How do you cover a greasy patch without stranding the charges around it? That was the problem on the bacterial putative sulfur carrier protein YedF, where a helix and a neighboring strand presented hydrophobic side chains beside acidic ones, along with backbone groups available for hydrogen bonding.

Target: MKITYSLNLQGEACPYPAIATLDVLPQLKSGEILEVLCDCPQSINSIPQDAKNRGFKVLEIDQSGPTLRFLIQKP

Starting nanobody: QVQLQESGGGLVQPGGSLRLSCAASGFTSGTILSSWVRQAPGEGREWVSTISQINGSTYYADSVEGRFTIARDNVKNTLYLLMDSLKSDDTAVYYCARLILERGRPSRHYWGQGTQVTVSS

Co-folded model of the target and the binder:
């Protein structure tokens, strides 16, 4: 599994991480994977839901301390 | 690589207007978002506004929506923030930022040096 793009949005205030993620997702080609890192607690629910609603596959959701990590794939 | 320089700040009365500019120099390929962020004394940074380089969509914090307008001039490689109906709560150092995303690399944020906006009677 090769990560195509990595968004490091740690330290960015809500809701910017979700905005950035939604802007990047349309750039993915079939099979490509976006990694998202952020500290915004609301993102645990919003980013996976927004991605799923737009037809993207959420491969992983991880949390390490304050940091949330998502892997999202264009099918 | 990328250098960002803000200008246009100053002292203004409540209800007044300012236009901030952010000129980019260096290689800005890969910019996907351009943003304004502000920081008042003794406070953390507060996101203000973002414009997508991909499709031109604009986004605003609730505290500024309806009063501020973000715009870009891609020929001049310049980002603007038009601020109307200024309030004392808008007093802060304003920074522009660019998010650069390239295949196979972690994203990078570049920040300007800031321009002071002071709203006082």
């Amino acid at each position: 599994m090769k990560i195509t793009y990595s968004l490091n949005l740690q330290g960015e205030a809500c809701p910017y991480p979700a905005i950035a993620t939604l802007d990047v997702l349309p750039q993915l080609k079939s099979g490509e994977i976006l990694e998202v890192l952020c500290d915004c607690p609301q993102s645990i629910n919003s980013i996976p839901q927004d991605a799923k609603n737009r037809g993207f596959k959420v491969l992983e959701i991880d949390q390490s301390g304050p940091t949330l990590r998502f892997l999202i794939q264009k099918p | 690589q990328v250098q960002l320089q803000e200008s246009g700040g100053g002292l203004v009365q409540p209800g007044g207007s300012l236009r901030l500019s952010c000129a980019a120099s260096g290689f800005t390929s890969g910019t996907i978002l351009s943003s304004w962020v502000r920081q008042a004394p003794g406070e953390g940074r507060e996101w203000v506004s973002t414009i997508s380089q991909i499709n031109g969509s604009t986004y605003y914090a609730d505290s500024v929506e309806g009063r501020f307008t973000i715009a870009r001039d891609n020929v001049k490689n310049t980002l603007y923030l038009l601020m109307d109906s200024l309030k004392s709560d808008d007093t802060a150092v304003y920074y522009c930022a660019r998010l650069i995303l390239e295949r196979g690399r972690p994203s990078r944020h570049y920040w300007g040096q800031g321009t002071q906006v002071t709203v006082s009677s």

All structures, and every call on whether a swap helped, hurt or left binding alone, came from computation rather than measurement. Numbering runs sequentially along each chain, with no antibody scheme. Swaps were always in the binder, and each variant was built on the best design so far, the parent sequence.

The first variant combined Tyr59 to Leu in CDR2 with Ser107 to Thr in CDR3. Tyr59 had rested on target Ile19, while Ser107 had touched target Leu7 and hydrogen-bonded to the backbone of Ser6 and Asn8. Our model suggested that the pair greatly hindered recognition. No reliable pose emerged to explain why.

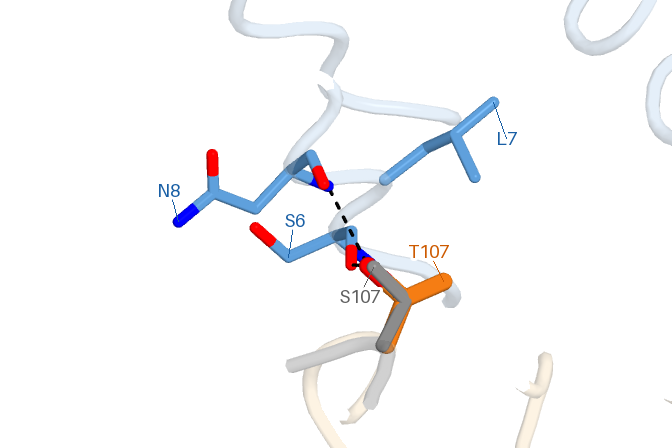
Ser107 to Thr near target Ser6, Leu7 and Asn8, with the old side chain gray, the new one orange and target residues blue. The close-ups each come from a single predicted structure, whose polar contacts are dashed; the description keeps to bonds found in a majority of the models.

Next came Ser52 to Asn in CDR2 and Leu101 to Gly in CDR3. The serine had hydrogen-bonded to target Asp23, and the leucine had nestled against target Tyr5, Leu7 and Val24. Expected binding was much weaker than the parent's. The pose was uncertain; glycine may have left that hydrophobic patch uncovered, though either swap could have been responsible.

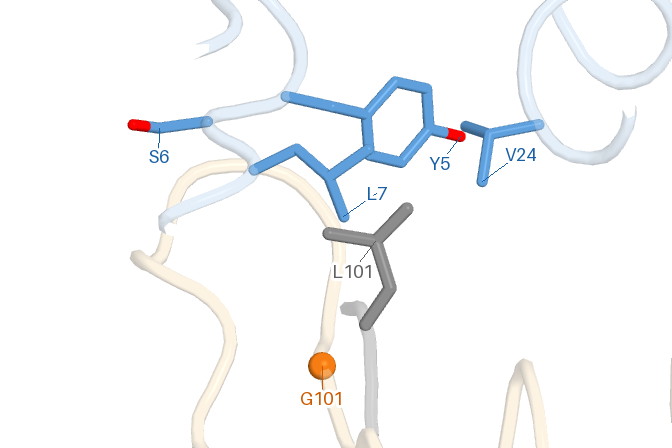
Leu101 to Gly beside target Tyr5, Leu7 and Val24.

Ile54 to Arg changed a CDR2 residue that had leaned on target Gln27. Predicted binding improved greatly. The arginine formed a salt bridge with target Asp23, hydrogen-bonded to its backbone and touched Pro26. A long, positive side chain probably suited this acidic stretch of helix. This variant became the parent sequence.

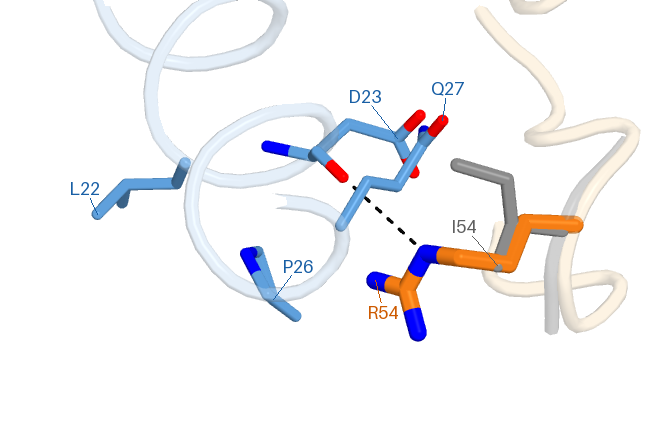
Ile54 to Arg beside target Asp23, Pro26 and Gln27.

Leu101 to Lys and His109 to Tyr altered two CDR3 contacts, the leucine's with the hydrophobic patch and the histidine's with target Glu12 and Tyr16. Together they produced far looser modelled binding. No trustworthy structure resulted, but the cost of burying lysine's charge was one plausible cause.

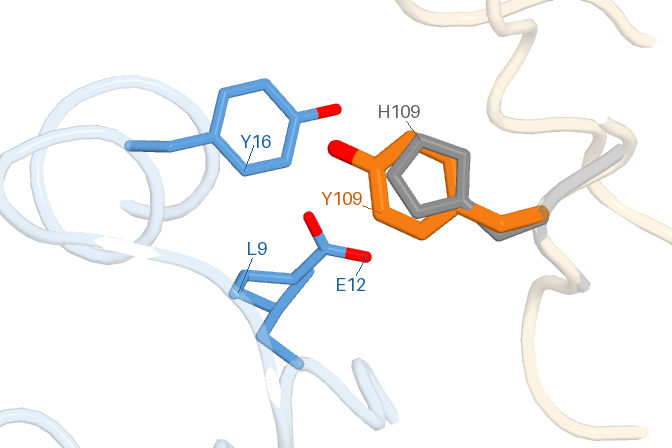
His109 to Tyr, overlaid on the parent's pose, near target Leu9, Glu12 and Tyr16.

Ser52 to Lys replaced the hydroxyl bonded to target Asp23, while Pro106 to Gln changed a CDR3 residue that had grazed target Ser6. This binder was predicted to grip far worse. It could not be placed with confidence, although lysine may have been too long for the serine's spot, even beside an acid.

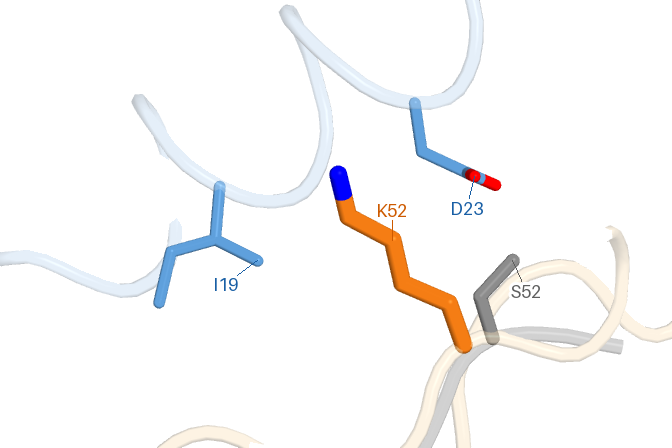
Ser52 to Lys near target Ile19 and Asp23.

Leu33 to Arg in CDR1 came with Arg103 to Gly in CDR3. Leu33 had covered target Tyr16, Ala20 and Asp23; Arg103 had lain along target Thr4 and Tyr5 and paired with Glu32. The model indicated severely hindered recognition. With no dependable pose, lost helix packing and the missing salt bridge remained only suspects.

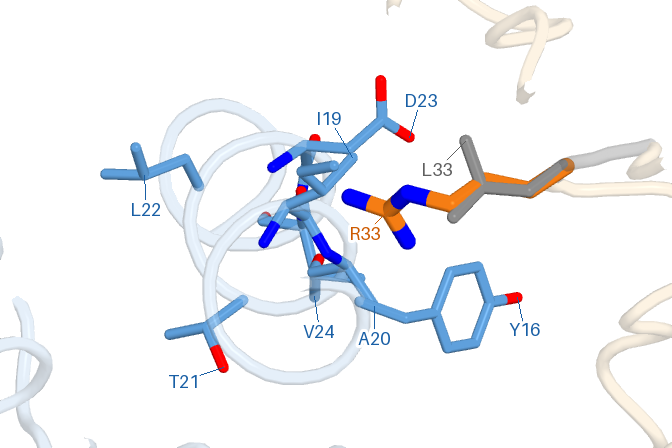
Leu33 to Arg, overlaid on the parent's pose, near target Tyr16, Ala20 and Asp23.

Another variant paired Ser52 to Gly, beside target Asp23, with Leu101 to Phe, on the hydrophobic patch. Binding was expected to be far weaker than the parent's. Phenylalanine kept the leucine's partners and added target Gln27, but glycine lost the serine's hydrogen bond, and binder Arg54 lost its bonds to Asp23. Extra packing apparently did not make up for those polar contacts.

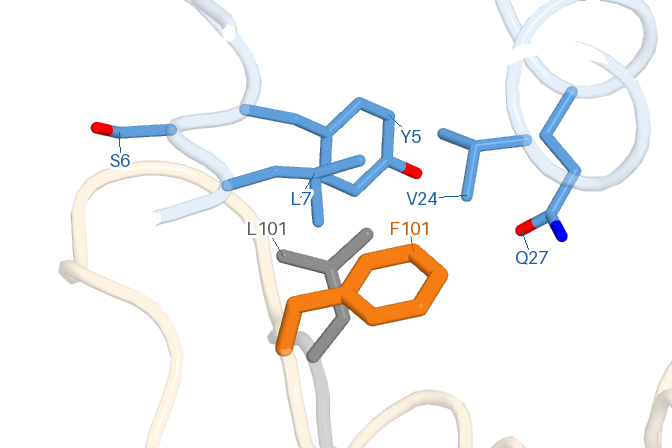
Leu101 to Phe among target Tyr5, Leu7, Val24 and Gln27.

Tyr59 to Arg and Ser107 to Gly revisited the contacts with target Ile19 and the Ser6 to Asn8 strand. Computed binding worsened sharply. Arg59 still reached Ile19, but Gly107 kept only the backbone bond to Ser6, and binder Gly104 lost its backbone bond to target Thr4. A floppier loop may have paired less well with the strand.

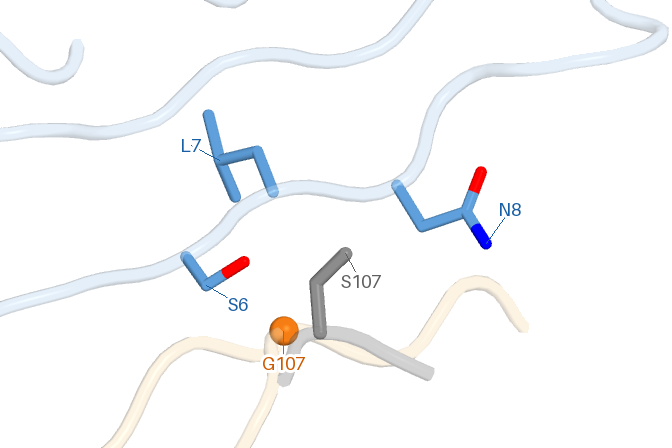
Ser107 to Gly along target Ser6, Leu7 and Asn8.

Leu99 to Trp enlarged a CDR3 residue that had touched target Leu9. It produced much looser predicted binding than the parent sequence. The tryptophan contacted target Asn8, Leu9, Glu12 and Tyr16, hydrogen-bonding to the last, while binder His109 lost its packing against Glu12 and Tyr16. The contacts alone did not explain the drop, though crowding was possible.

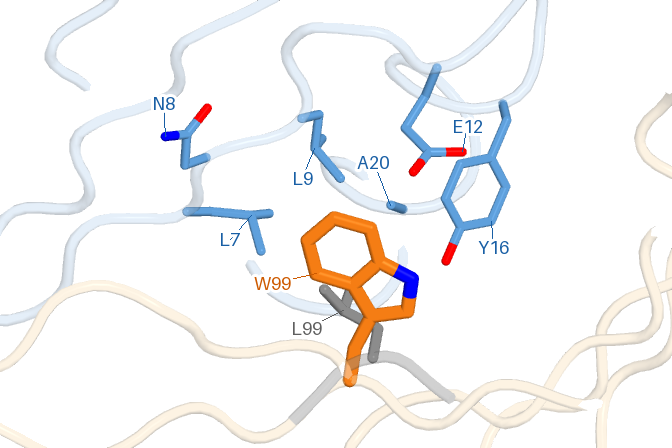
Leu99 to Trp among target Asn8, Leu9, Glu12 and Tyr16.

Leu33 to Pro and His109 to Thr changed two residues that had both touched target Tyr16, the histidine also bonding to Glu12. The modelled grip was far worse. Pro33 retained target Ala20 and Asp23 but lost Tyr16, Thr109 scarcely reached Glu12, and binder Leu101 slipped off target Leu7. Proline's constrained backbone may have distorted CDR1.

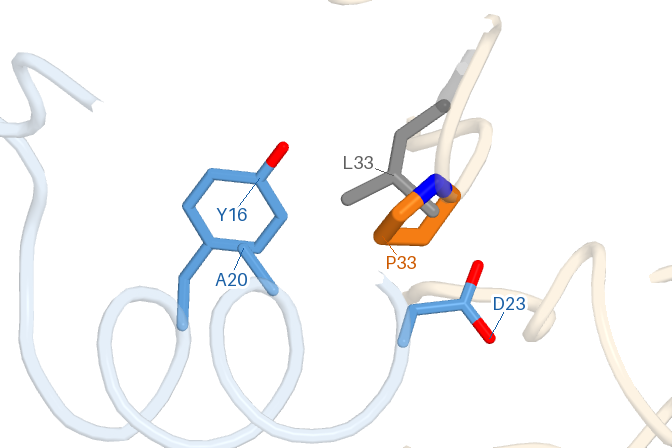
Leu33 to Pro facing target Tyr16, Ala20 and Asp23.

Ile32 to Trp in CDR1 was tried with Ser57 to Arg in CDR2. Ile32 had only brushed target Leu7, Asp23, Val24 and Gln27, and Ser57 had no lasting contact. Our model suggested enhanced recognition. Trp32 settled against target Tyr5, Val24 and Gln27, while Arg57 just skimmed Asp23. Binder Arg54 traded its Asp23 and Pro26 contacts for a hydrogen bond to Gln27, and binder Tyr59 gained one to Asp23. The broad ring plausibly filled spare room, although neither swap was tested alone. Both joined the parent sequence.

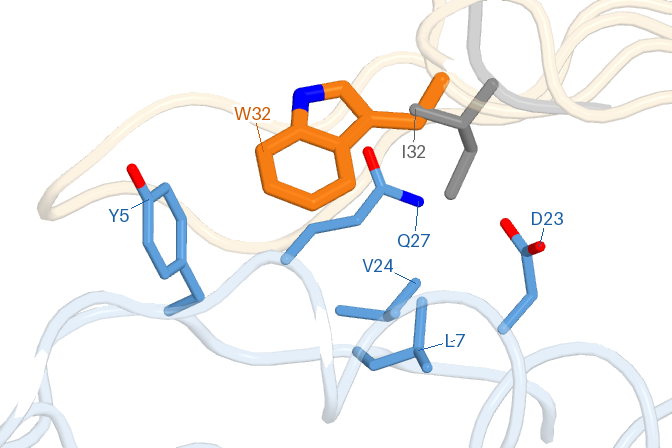
Ile32 to Trp beside target Tyr5, Val24 and Gln27.

Glu102 to Thr and His109 to Thr followed in CDR3. Glu102 had grazed target Tyr5, and His109 had rested against target Glu12. Expected binding was stronger than the parent's. Each threonine made only glancing contact with the same partner, so the interface offered no clear explanation. Both swaps were carried forward.

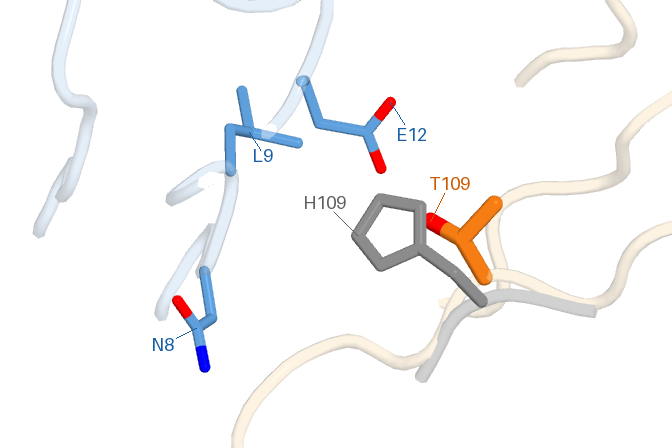
His109 to Thr near target Asn8, Leu9 and Glu12.

Thr50 to Trp and Tyr59 to His both sat in CDR2. Thr50 had hardly reached target Tyr16, whereas Tyr59 had engaged target Ile19 and Asp23. Predicted binding worsened greatly. Both new residues hydrogen-bonded to Asp23 and Trp50 took over Ile19, but binder Trp47 lost target Pro15 and Ile19, and binder Leu33 lost Tyr16. The added bulk may have displaced existing helix packing.

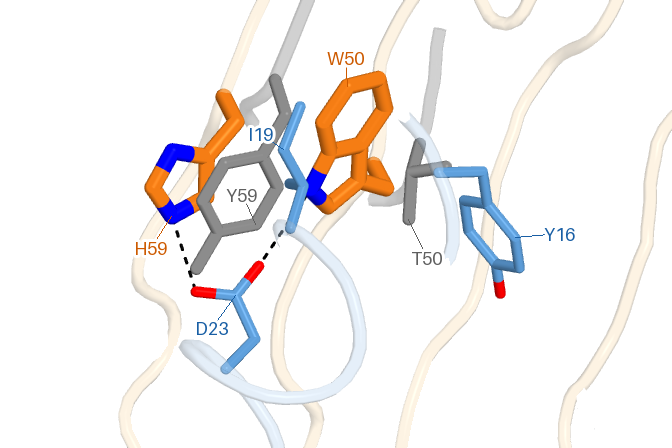
Thr50 to Trp and Tyr59 to His near target Tyr16, Ile19 and Asp23.

Gln53 to Arg changed a CDR2 residue with no stable target partner, and Thr102 to Glu restored the earlier residue at the fringe of target Tyr5. The pair produced roughly equivalent computed binding, and the parent sequence stayed. Neither position gained contacts. This hinted that His109 to Thr had driven the earlier gain, although Arg53 clouded the comparison.

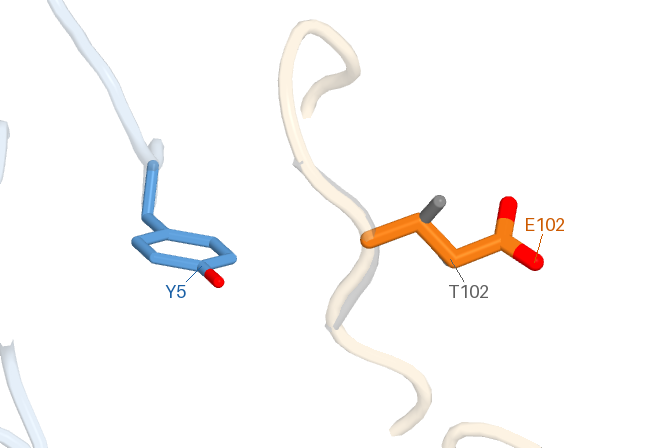
Thr102 to Glu beside target Tyr5.

Leu33 to Arg and Leu101 to Met replaced the leucines on the target's helix and hydrophobic patch, respectively. This binder was predicted to grip much worse. Arg33 formed a salt bridge with target Asp23 and a hydrogen bond to Tyr16, but Met101 missed Val24, and binder Trp47 and Tyr59 lost target Pro15 and Ile19, respectively. The new polar bonds probably did not repay the lost nonpolar contact.

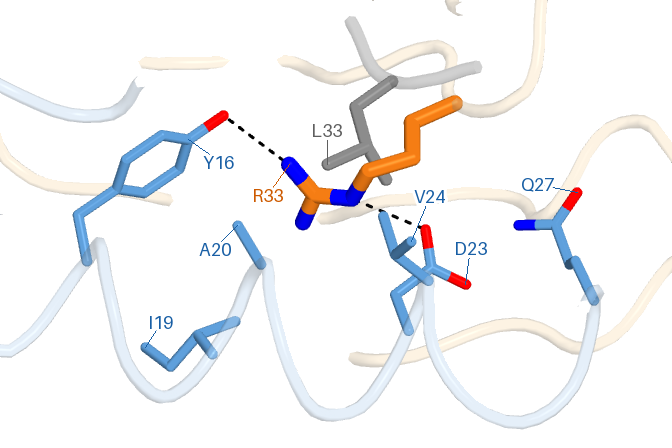
Leu33 to Arg among target Tyr16, Ala20, Asp23 and Val24.

Leu99 to Ile reshaped a side chain that by then lay against target Leu7. The model suggested that this hindered recognition. Isoleucine contacted target Tyr16 instead, and binder Leu33 lost its hold on that ring. As with tryptophan here, a changed shape seemed to disturb a neighbor's packing.

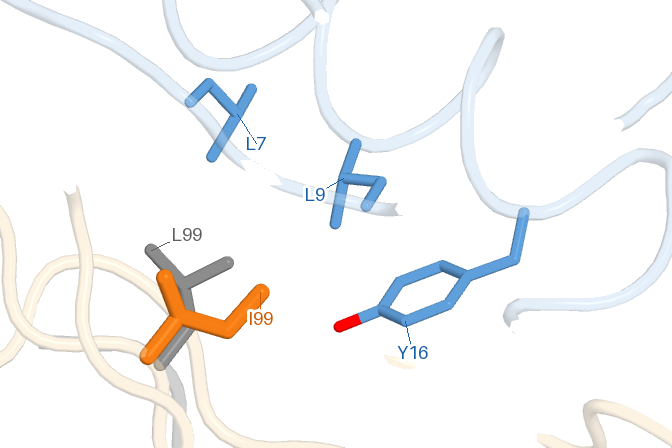
Leu99 to Ile near target Leu7, Leu9 and Tyr16.

The best design overall carried Ile32 to Trp, Ile54 to Arg, Ser57 to Arg, Glu102 to Thr and His109 to Thr. It had a confidently modelled interface and was predicted to bind far better than the start.

Final sequence: QVQLQESGGGLVQPGGSLRLSCAASGFTSGTWLSSWVRQAPGEGREWVSTISQRNGRTYYADSVEGRFTIARDNVKNTLYLLMDSLKSDDTAVYYCARLILTRGRPSRTYWGQGTQVTVSS

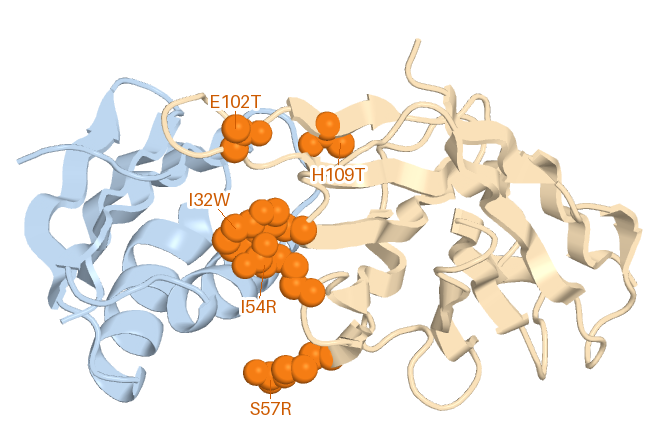
The final complex, with the target pale blue, the binder pale orange and side chains that differ from the start as orange spheres.

The predictions favored a closely fitted hydrophobic center: binder Trp32, Leu99 and Leu101 over target Tyr5, Leu7 and Val24, with binder Leu33, framework Trp47 and Tyr59 along the helix around target Tyr16 and Ile19. Beside it, they favored hydrogen-bond donors, with binder Ser52, Asn55 and Tyr59 serving target Asp23, and Arg54 reaching either Asp23 or Gln27. In CDR3, Gly104 and Ser107 paired with the target backbone, Arg103 met target Glu32, and a small threonine sufficed at 109. Variants with charge or lost packing at binder positions 33 and 101, replacements for Ser52, Tyr59 or Ser107, or bulk at 50 all fared poorly, although those swaps came in pairs. The most direct warning was at binder position 99, where the predictions preferred leucine to both a larger ring and its own isomer.